The target is 7,8-dihydroneopterin aldolase from Chloroflexota, an enzyme of folate biosynthesis. Its site is largely helical and mixes charged, polar and nonpolar side chains. The binder is a 74-residue miniprotein that faces it with two helices. Every structure and binding outcome described here is computed, and none is measured.

Target sequence, possibly one domain of the enzyme: MDKILIKNMRVNAIVGVYDYERTTPQNILINITLHTDTRRAAESDDLIDCINYDALSQKVRAHVKSAERFTVEALAEDIASLCLGESGVKKVRVRVEKPDALDFVDSVGVEIKRP

Starting binder: DREVRRLRKEQQKSSARENKYLRQAKAAKSKKARKRALRLAQAELKRETKVFKEFMKARDRARARERGEPPPSQ

Predicted complex (target, then binder):
Amino acid sequence: MDKILIKNMRVNAIVGVYDYERTTPQNILINITLHTDTRRAAESDDLIDCINYDALSQKVRAHVKSAERFTVEALAEDIASLCLGESGVKKVRVRVEKPDALDFVDSVGVEIKRP
Amino acid sequence: DREVRRLRKEQQKSSARENKYLRQAKAAKSKKARKRALRLAQAELKRETKVFKEFMKARDRARARERGEPPPSQ
Repeated sequence: MDKILIKNMRVNAIVGVYDYERTTPQNILINITLHTDTRRAAESDDLIDCINYDALSQKVRAHVKSAERFTVEALAEDIASLCLGESGVKKVRVRVEKPDALDFVDSVGVEIKRP
Repeated sequence: DREVRRLRKEQQKSSARENKYLRQAKAAKSKKARKRALRLAQAELKRETKVFKEFMKARDRARARERGEPPPSQ
């Protein structure tokens, strides 16, 4: 299955449960791997055009900016659902990180695969 | 969950139409044709956004049901 990579998407957004997190946007780091069905590529010479990763990335960024989720787990689930709603996407891996959350670690976050 | 699967299919159909109109805008030979194609793409994006919001509600209800929790407030 072919892979499309959306690497190191950076979005400043509200995520988290602490009072300061509810009012202060933080840097959110997002990594997405899209898995596509190769049968459609065999029937079309426009496979790259069939998966519009530019439009998808803009939808993901817009959602992250507006959702204000309490957990990175919920946000990752939303992003996976957006990706699977894109025509031609069969599976997705989504990683969502809060690189500024803890001074003594490089980053904390979650990574999920869906379905 | 049948509602979740239906909304996912609806989301995918709207996304496919949006992408079709975006390709038409790229291929347009006049400013008028390009503007029309972009308007149609934007209309599909608005529709997709509504469907996605409903999808998230249905997904959250299905998950609460699987955990034996009361459904989220409407």

The site includes target residues D54, A55, Q58, K59, A62 and H63, together with E77, D78, S81, L82 and G85, bordered by loop residues N52, R69 and E86. Replacements are always in the binder. Each candidate is built on and compared with the working design, the best so far, which is initially the starting binder.

Is R8A/R23N an improvement over the working design? No, it is predicted to be a large step backward. In the first helix, binder R8 rests against target L84 and R23 grazes target D49. Both replacements remove a long, positive side chain, but the candidate has no reliable bound pose to show which loss matters.

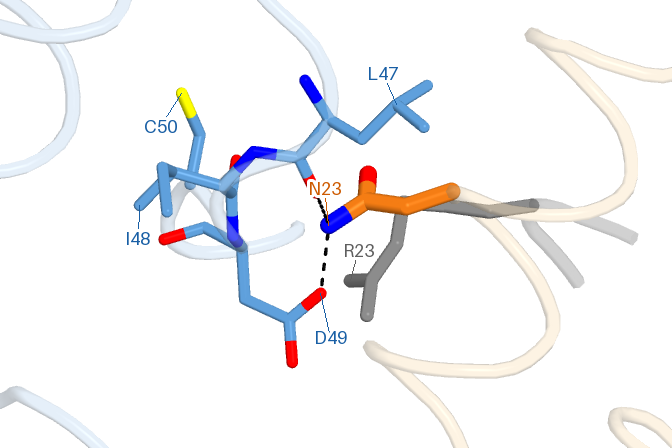
R23N near target I48 and D49, with the old side chain in gray, the new one in orange and target residues in blue. The close-ups each come from a single predicted structure, whose polar contacts are dashed; the discussion ignores those that don't recur across predictions.

Were the binder to carry R8M/L22Q/F52I, how would it fare? Likely far worse. Binder F52, in the second helix, lies against target H63, D78, S81 and L82, and a branched isoleucine may not cover that patch as a flat ring does. Position 8 also loses its charge, and L22, which brushes target N52 and A55, turns polar. With no dependable pose, the three effects cannot be separated.

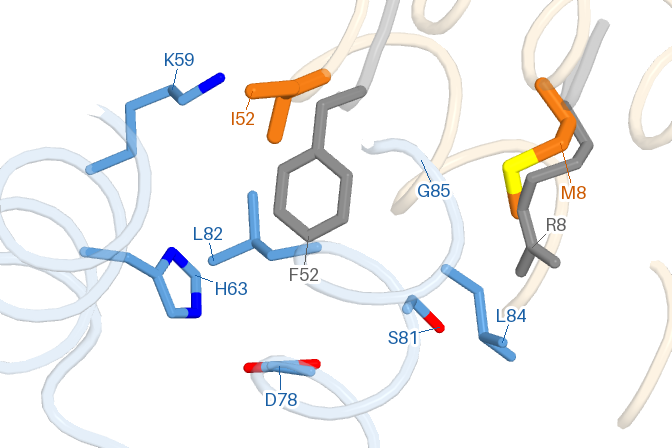
F52I and R8M with target H63, D78, S81, L82 and L84.

Is E18D/N19M likely to hurt the interaction? Yes, it is predicted to hurt badly, leaving the binder's placement uncertain. Binder E18 forms a salt bridge with target K59, and N19 hydrogen-bonds to target E86. The shorter aspartate may fall short of the lysine, while methionine cannot donate the hydrogen bond that asparagine does.

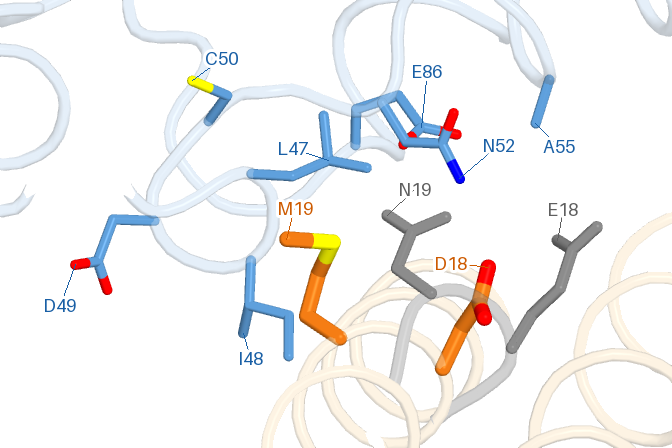
N19M and E18D near target N52, A55 and E86.

Does R8K/F52W enhance binding? No, predicted binding drops sharply, and no convincing pose emerges. Both replacements look conservative, since lysine keeps the charge and tryptophan is aromatic. The larger ring may crowd the space between target H63 and L82, though the altered side chain beside target L84 could also contribute.

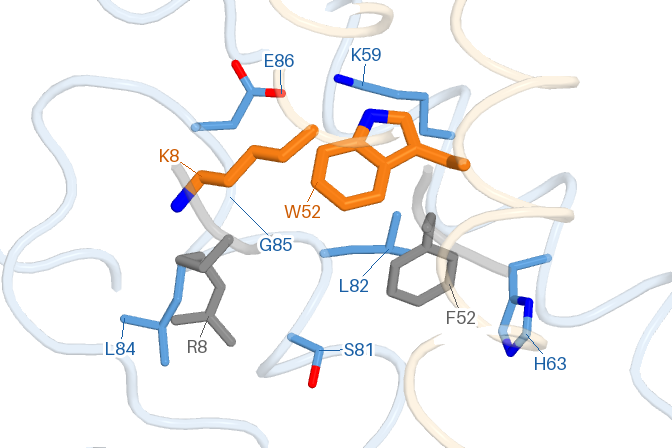
F52W and R8K with target H63, S81, L82 and L84.

Does S15A/R59T gain or lose affinity? It loses a great deal of predicted affinity. Binder S15 hydrogen-bonds to target E86. Binder R59 makes a salt bridge with target D78 and hydrogen bonds to S81 and the backbone of E77. Alanine lacks the hydroxyl and threonine lacks the reach and charge, which plausibly explains why no clear pose remains.

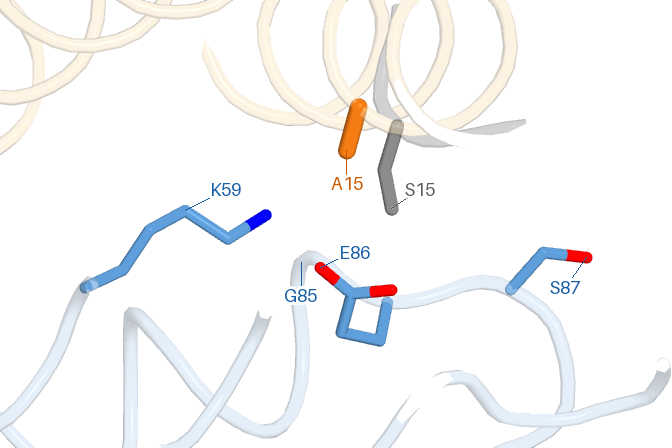
S15A with target K59, G85, E86 and S87.

Does R8Q/Q12L make a better or a worse binder? A much worse one, by prediction, with no trustworthy pose. Binder Q12 hydrogen-bonds to the backbone of target L84, which a leucine side chain cannot do. Every candidate replacing R8 has fared poorly, but always alongside other replacements, so its own role is unsettled. The starting binder remains the working design.

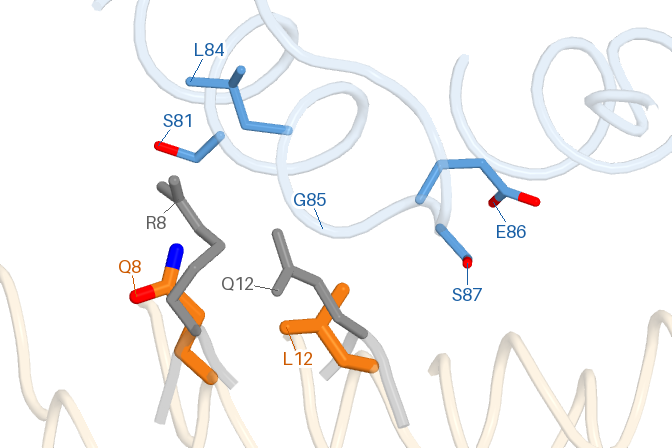
Q12L and R8Q with target L84, G85 and E86.

Is E48F/R63W an improvement over the working design? Yes, a predicted improvement, and both replacements are carried forward. Binder E48 pairs with target K59 but also sits near the negative E86. F48 gives up that salt bridge, escapes the repulsion and packs against target K59, L82 and G85. Likewise, binder R63 pairs with target E77 while lying near the positive R114, whereas W63 simply rests on E77.

Broad nonpolar contact seems to be worth more here than ion pairs with like charges nearby, although the two replacements share the credit. Binder S15 also gains a hydrogen bond to the backbone of target S87.

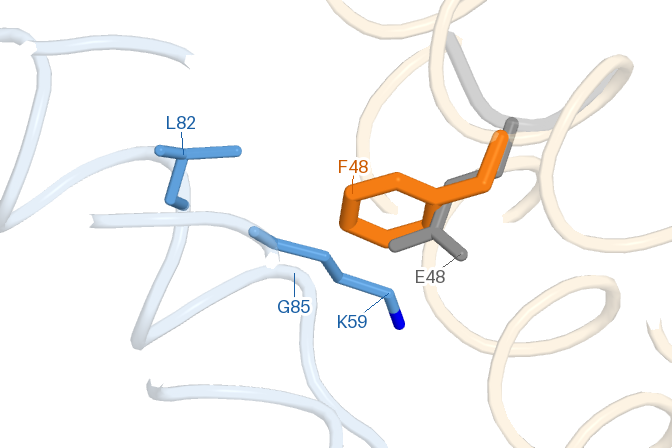
E48F with target K59, L82 and G85.

Were the binder to carry Q11W/E18I/A41M, how would it fare? Likely better, and this becomes the working design. Binder Q11 touches only target G85, while the large W11 ring also covers S81 and L82. I18 trades a salt bridge for packing on target K59, whose side chain is mostly hydrocarbon. M41 just reaches target Q58, where alanine has no steady contact.

Binder S15 and N19 now hydrogen-bond to target K59, perhaps compensating for the lost acid, and binder L22 meets target D54. Binder R8 and Q12 lose their contacts around target L84 and G85, so those appear dispensable in this pose.

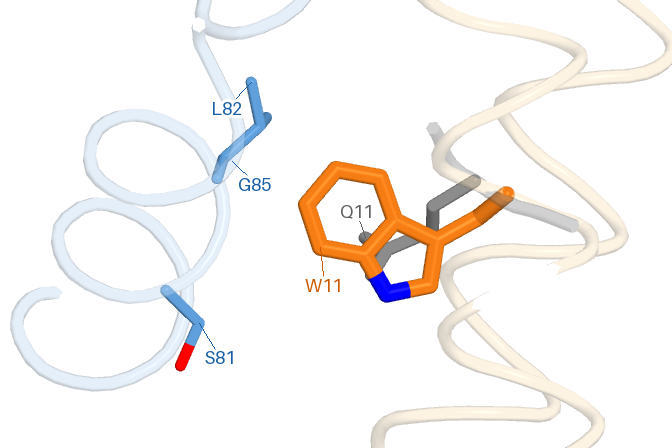
Q11W with target S81, L82 and G85, with the old binder laid onto the new pose.

Is T49Y/F52H likely to hurt the interaction? Yes, severely, according to the prediction, which finds no secure pose. Binder T49 only skims target A62 and S66, and there may be little room for tyrosine. Histidine keeps a ring at position 52, but a smaller, more polar one that may suit target L82 less well.

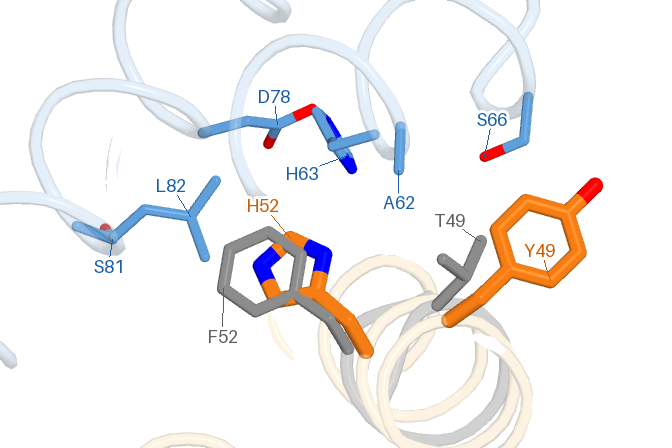
F52H and T49Y with target A62, H63, S66, D78 and L82.

Does W11I/L45S enhance binding? No, it greatly reduces predicted binding and leaves the pose unresolved. Binder W11 covers target S81, L82 and G85, and L45 lies against target K59 and A62. Both replacements shrink a hydrophobic side chain, so a probable cause is lost packing on one or both helices.

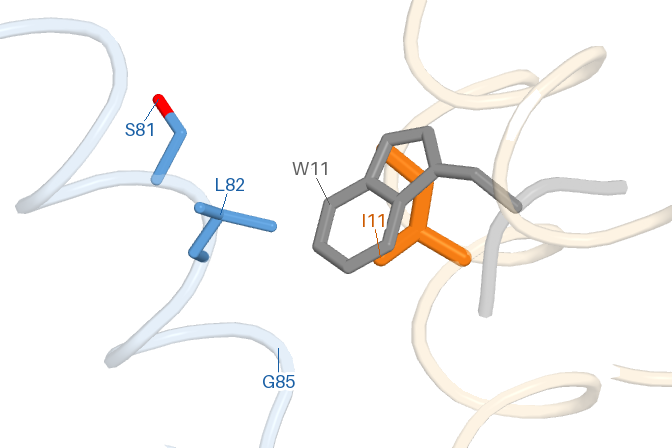
W11I with target S81, L82 and G85.

Does L22F/F52Y gain or lose affinity? It loses predicted affinity. Binder F22 touches target D54 and A55 just as leucine does. Y52 keeps the contacts with target H63, D78 and L82 and adds hydrogen bonds to the backbone of D78 and L82, while binder W11 slips off target S81. The contacts do not readily explain the decline, but they show that extra hydrogen bonds need not mean a better design.

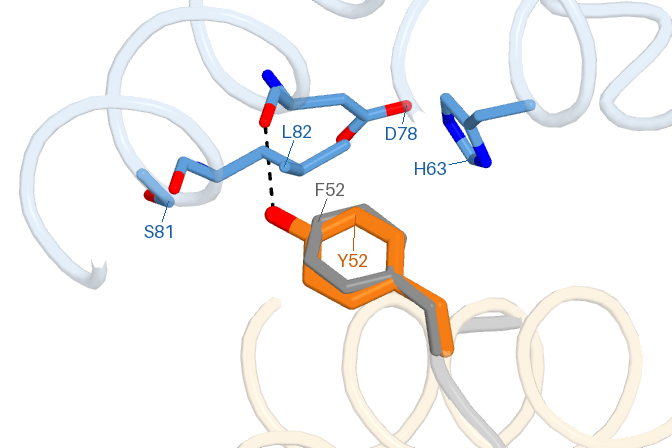
F52Y with target H63, D78, S81 and L82.

Does L22N/M56T make a better or a worse binder? A better one, by prediction, and both replacements join the working design. Binder N22 leaves target D54, keeps its contact with A55 and adds a hydrogen bond to N52, suggesting that a small amide suits this polar edge. Binder M56 spans target A67, R69 and D78, while T56 touches only D78. Binder M41 and L45 settle against target Q58, although W11 loses target G85 and L45 loses target A62. Either replacement could supply the gain.

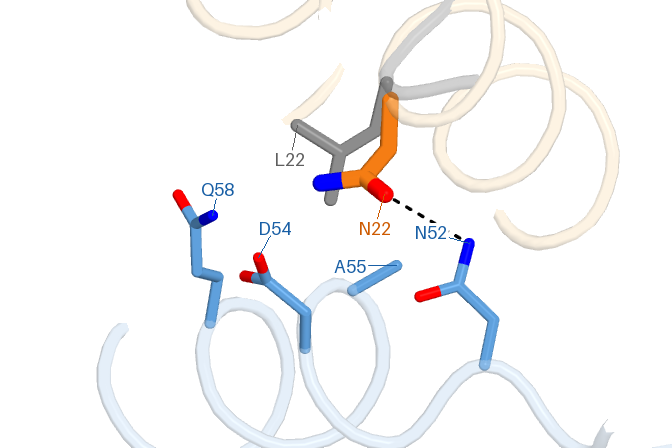
L22N with target N52, D54, A55 and Q58.

Is F48D/W63R an improvement over the working design? No, it is a predicted step backward. Binder F48 packs on target K59 and L82, but D48 hardly reaches K59 despite its opposite charge. R63 only grazes target E77, where tryptophan packs. Binder D60 also loses its salt bridge to target R69, and T56 comes off target D78. The result again favors the aromatic pair over charged residues.

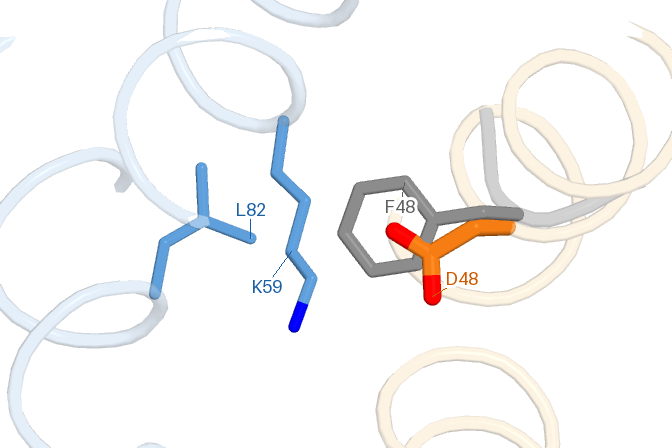
F48D with target K59 and L82.

Were the binder to carry R23T/F52N/T56S, how would it fare? Likely far worse. Binder T23 exchanges packing on target I48 for a hydrogen bond to target N52. At binder position 52, asparagine hydrogen-bonds to target H63 but abandons D78 and L82, and S56 also leaves D78. Binder K53 loses its bond to the backbone of target S66, and W63 loses target E77. The new hydrogen bonds apparently cannot repay the loosening of the second helix.

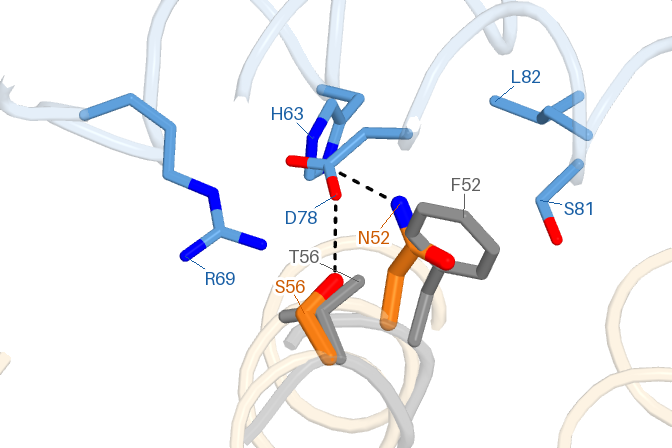
F52N and T56S with target H63, R69, D78 and L82.

Is N22G/D60H likely to hurt the interaction? Yes, it likely does. Binder G22 has no side chain to hydrogen-bond to target N52 or touch A55, and glycine tends to destabilize helices. Binder H60 loses the salt bridge that aspartate makes with target R69. A new contact between binder T49 and target A62 does not seem to offset these losses.

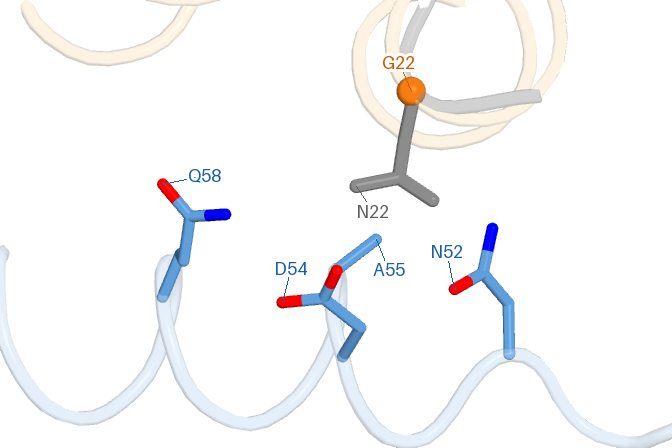
N22G with target N52, D54, A55 and Q58.

Does M41V/Q74M enhance binding? No, predicted binding is essentially unaltered, and the working design stays. Binder M41 packs on target A55 and Q58, while the shorter valine only brushes Q58. Position 74, at the binder's tail, has no steady contact either way. The methionine's packing therefore appears to contribute little.

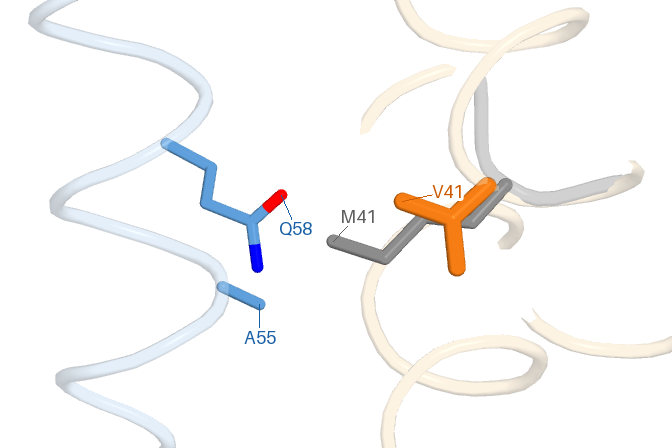
M41V with target A55 and Q58.

Does Q42M/L45I gain or lose affinity? Neither, as predicted affinity is about the same, and the candidate is not adopted. Binder position 42 skims target Q58 with either side chain. L45 packs on target Q58 and K59, whereas I45 lightly touches Q58 and A62. This stretch seems to tolerate looser packing, at least when position 45 stays hydrophobic.

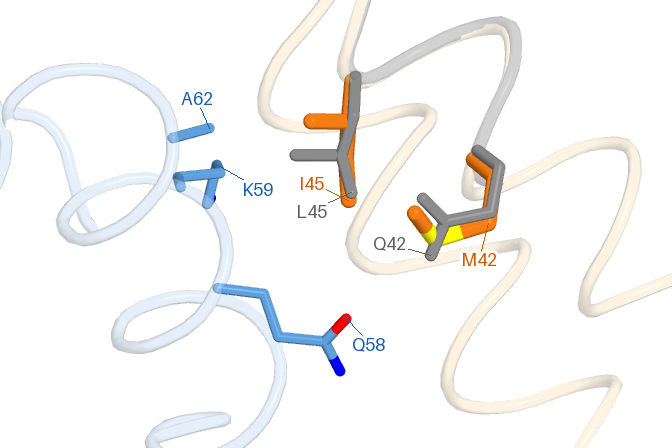
L45I and Q42M with target Q58, K59 and A62.

Does F48Y/F52N make a better or a worse binder? A far worse one, by prediction. Binder Y48 preserves the packing on target K59 and L82. Asparagine at binder position 52 again bonds to target H63 and lets go of D78 and L82, while binder K53, T56 and W63 lose their contacts. The same pattern in both F52N candidates points to the missing phenyl ring, though neither tests it alone.

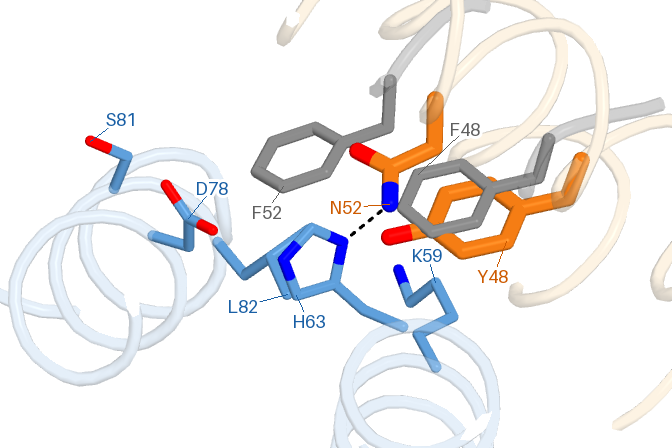
F52N and F48Y with target K59, H63, D78 and L82.

The best design overall carries Q11W/E18I/L22N/A41M/E48F/M56T/R63W. It is predicted to bind far better than the starting binder, with a confidently modelled interface.

Final binder: DREVRRLRKEWQKSSARINKYNRQAKAAKSKKARKRALRLMQAELKRFTKVFKEFTKARDRAWARERGEPPPSQ

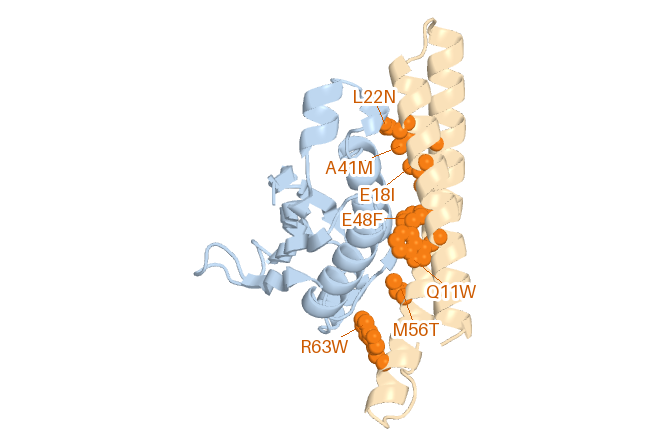
The final complex, with the target in pale blue, the binder in pale orange and side chains that differ from the start as orange spheres.

For this target, the predictions favor an aromatic cluster around target L82, made of binder W11, F48 and F52. Phenylalanine looks best suited to position 52, where it also covers target H63 and D78: candidates with isoleucine, tryptophan, histidine, tyrosine or asparagine there all fare worse, though each carries other replacements. Target K59 is well served by nonpolar packing from binder I18, L45 and F48, with hydrogen bonds from S15 and N19, which also bond to target E86.

Around this core, the favored design has a small amide at binder position 22 for target N52, and W63 lying on target E77. Binder T56 touches target D78, and binder R59 and D60 form salt bridges with target D78 and R69, respectively. Binder positions 41, 42 and 74 appear more forgiving. The predictions argue against shrinking the aromatic side chains, stripping out the polar partners around them, returning to charges at binder positions 48 and 63, or trading broad packing for an isolated hydrogen bond.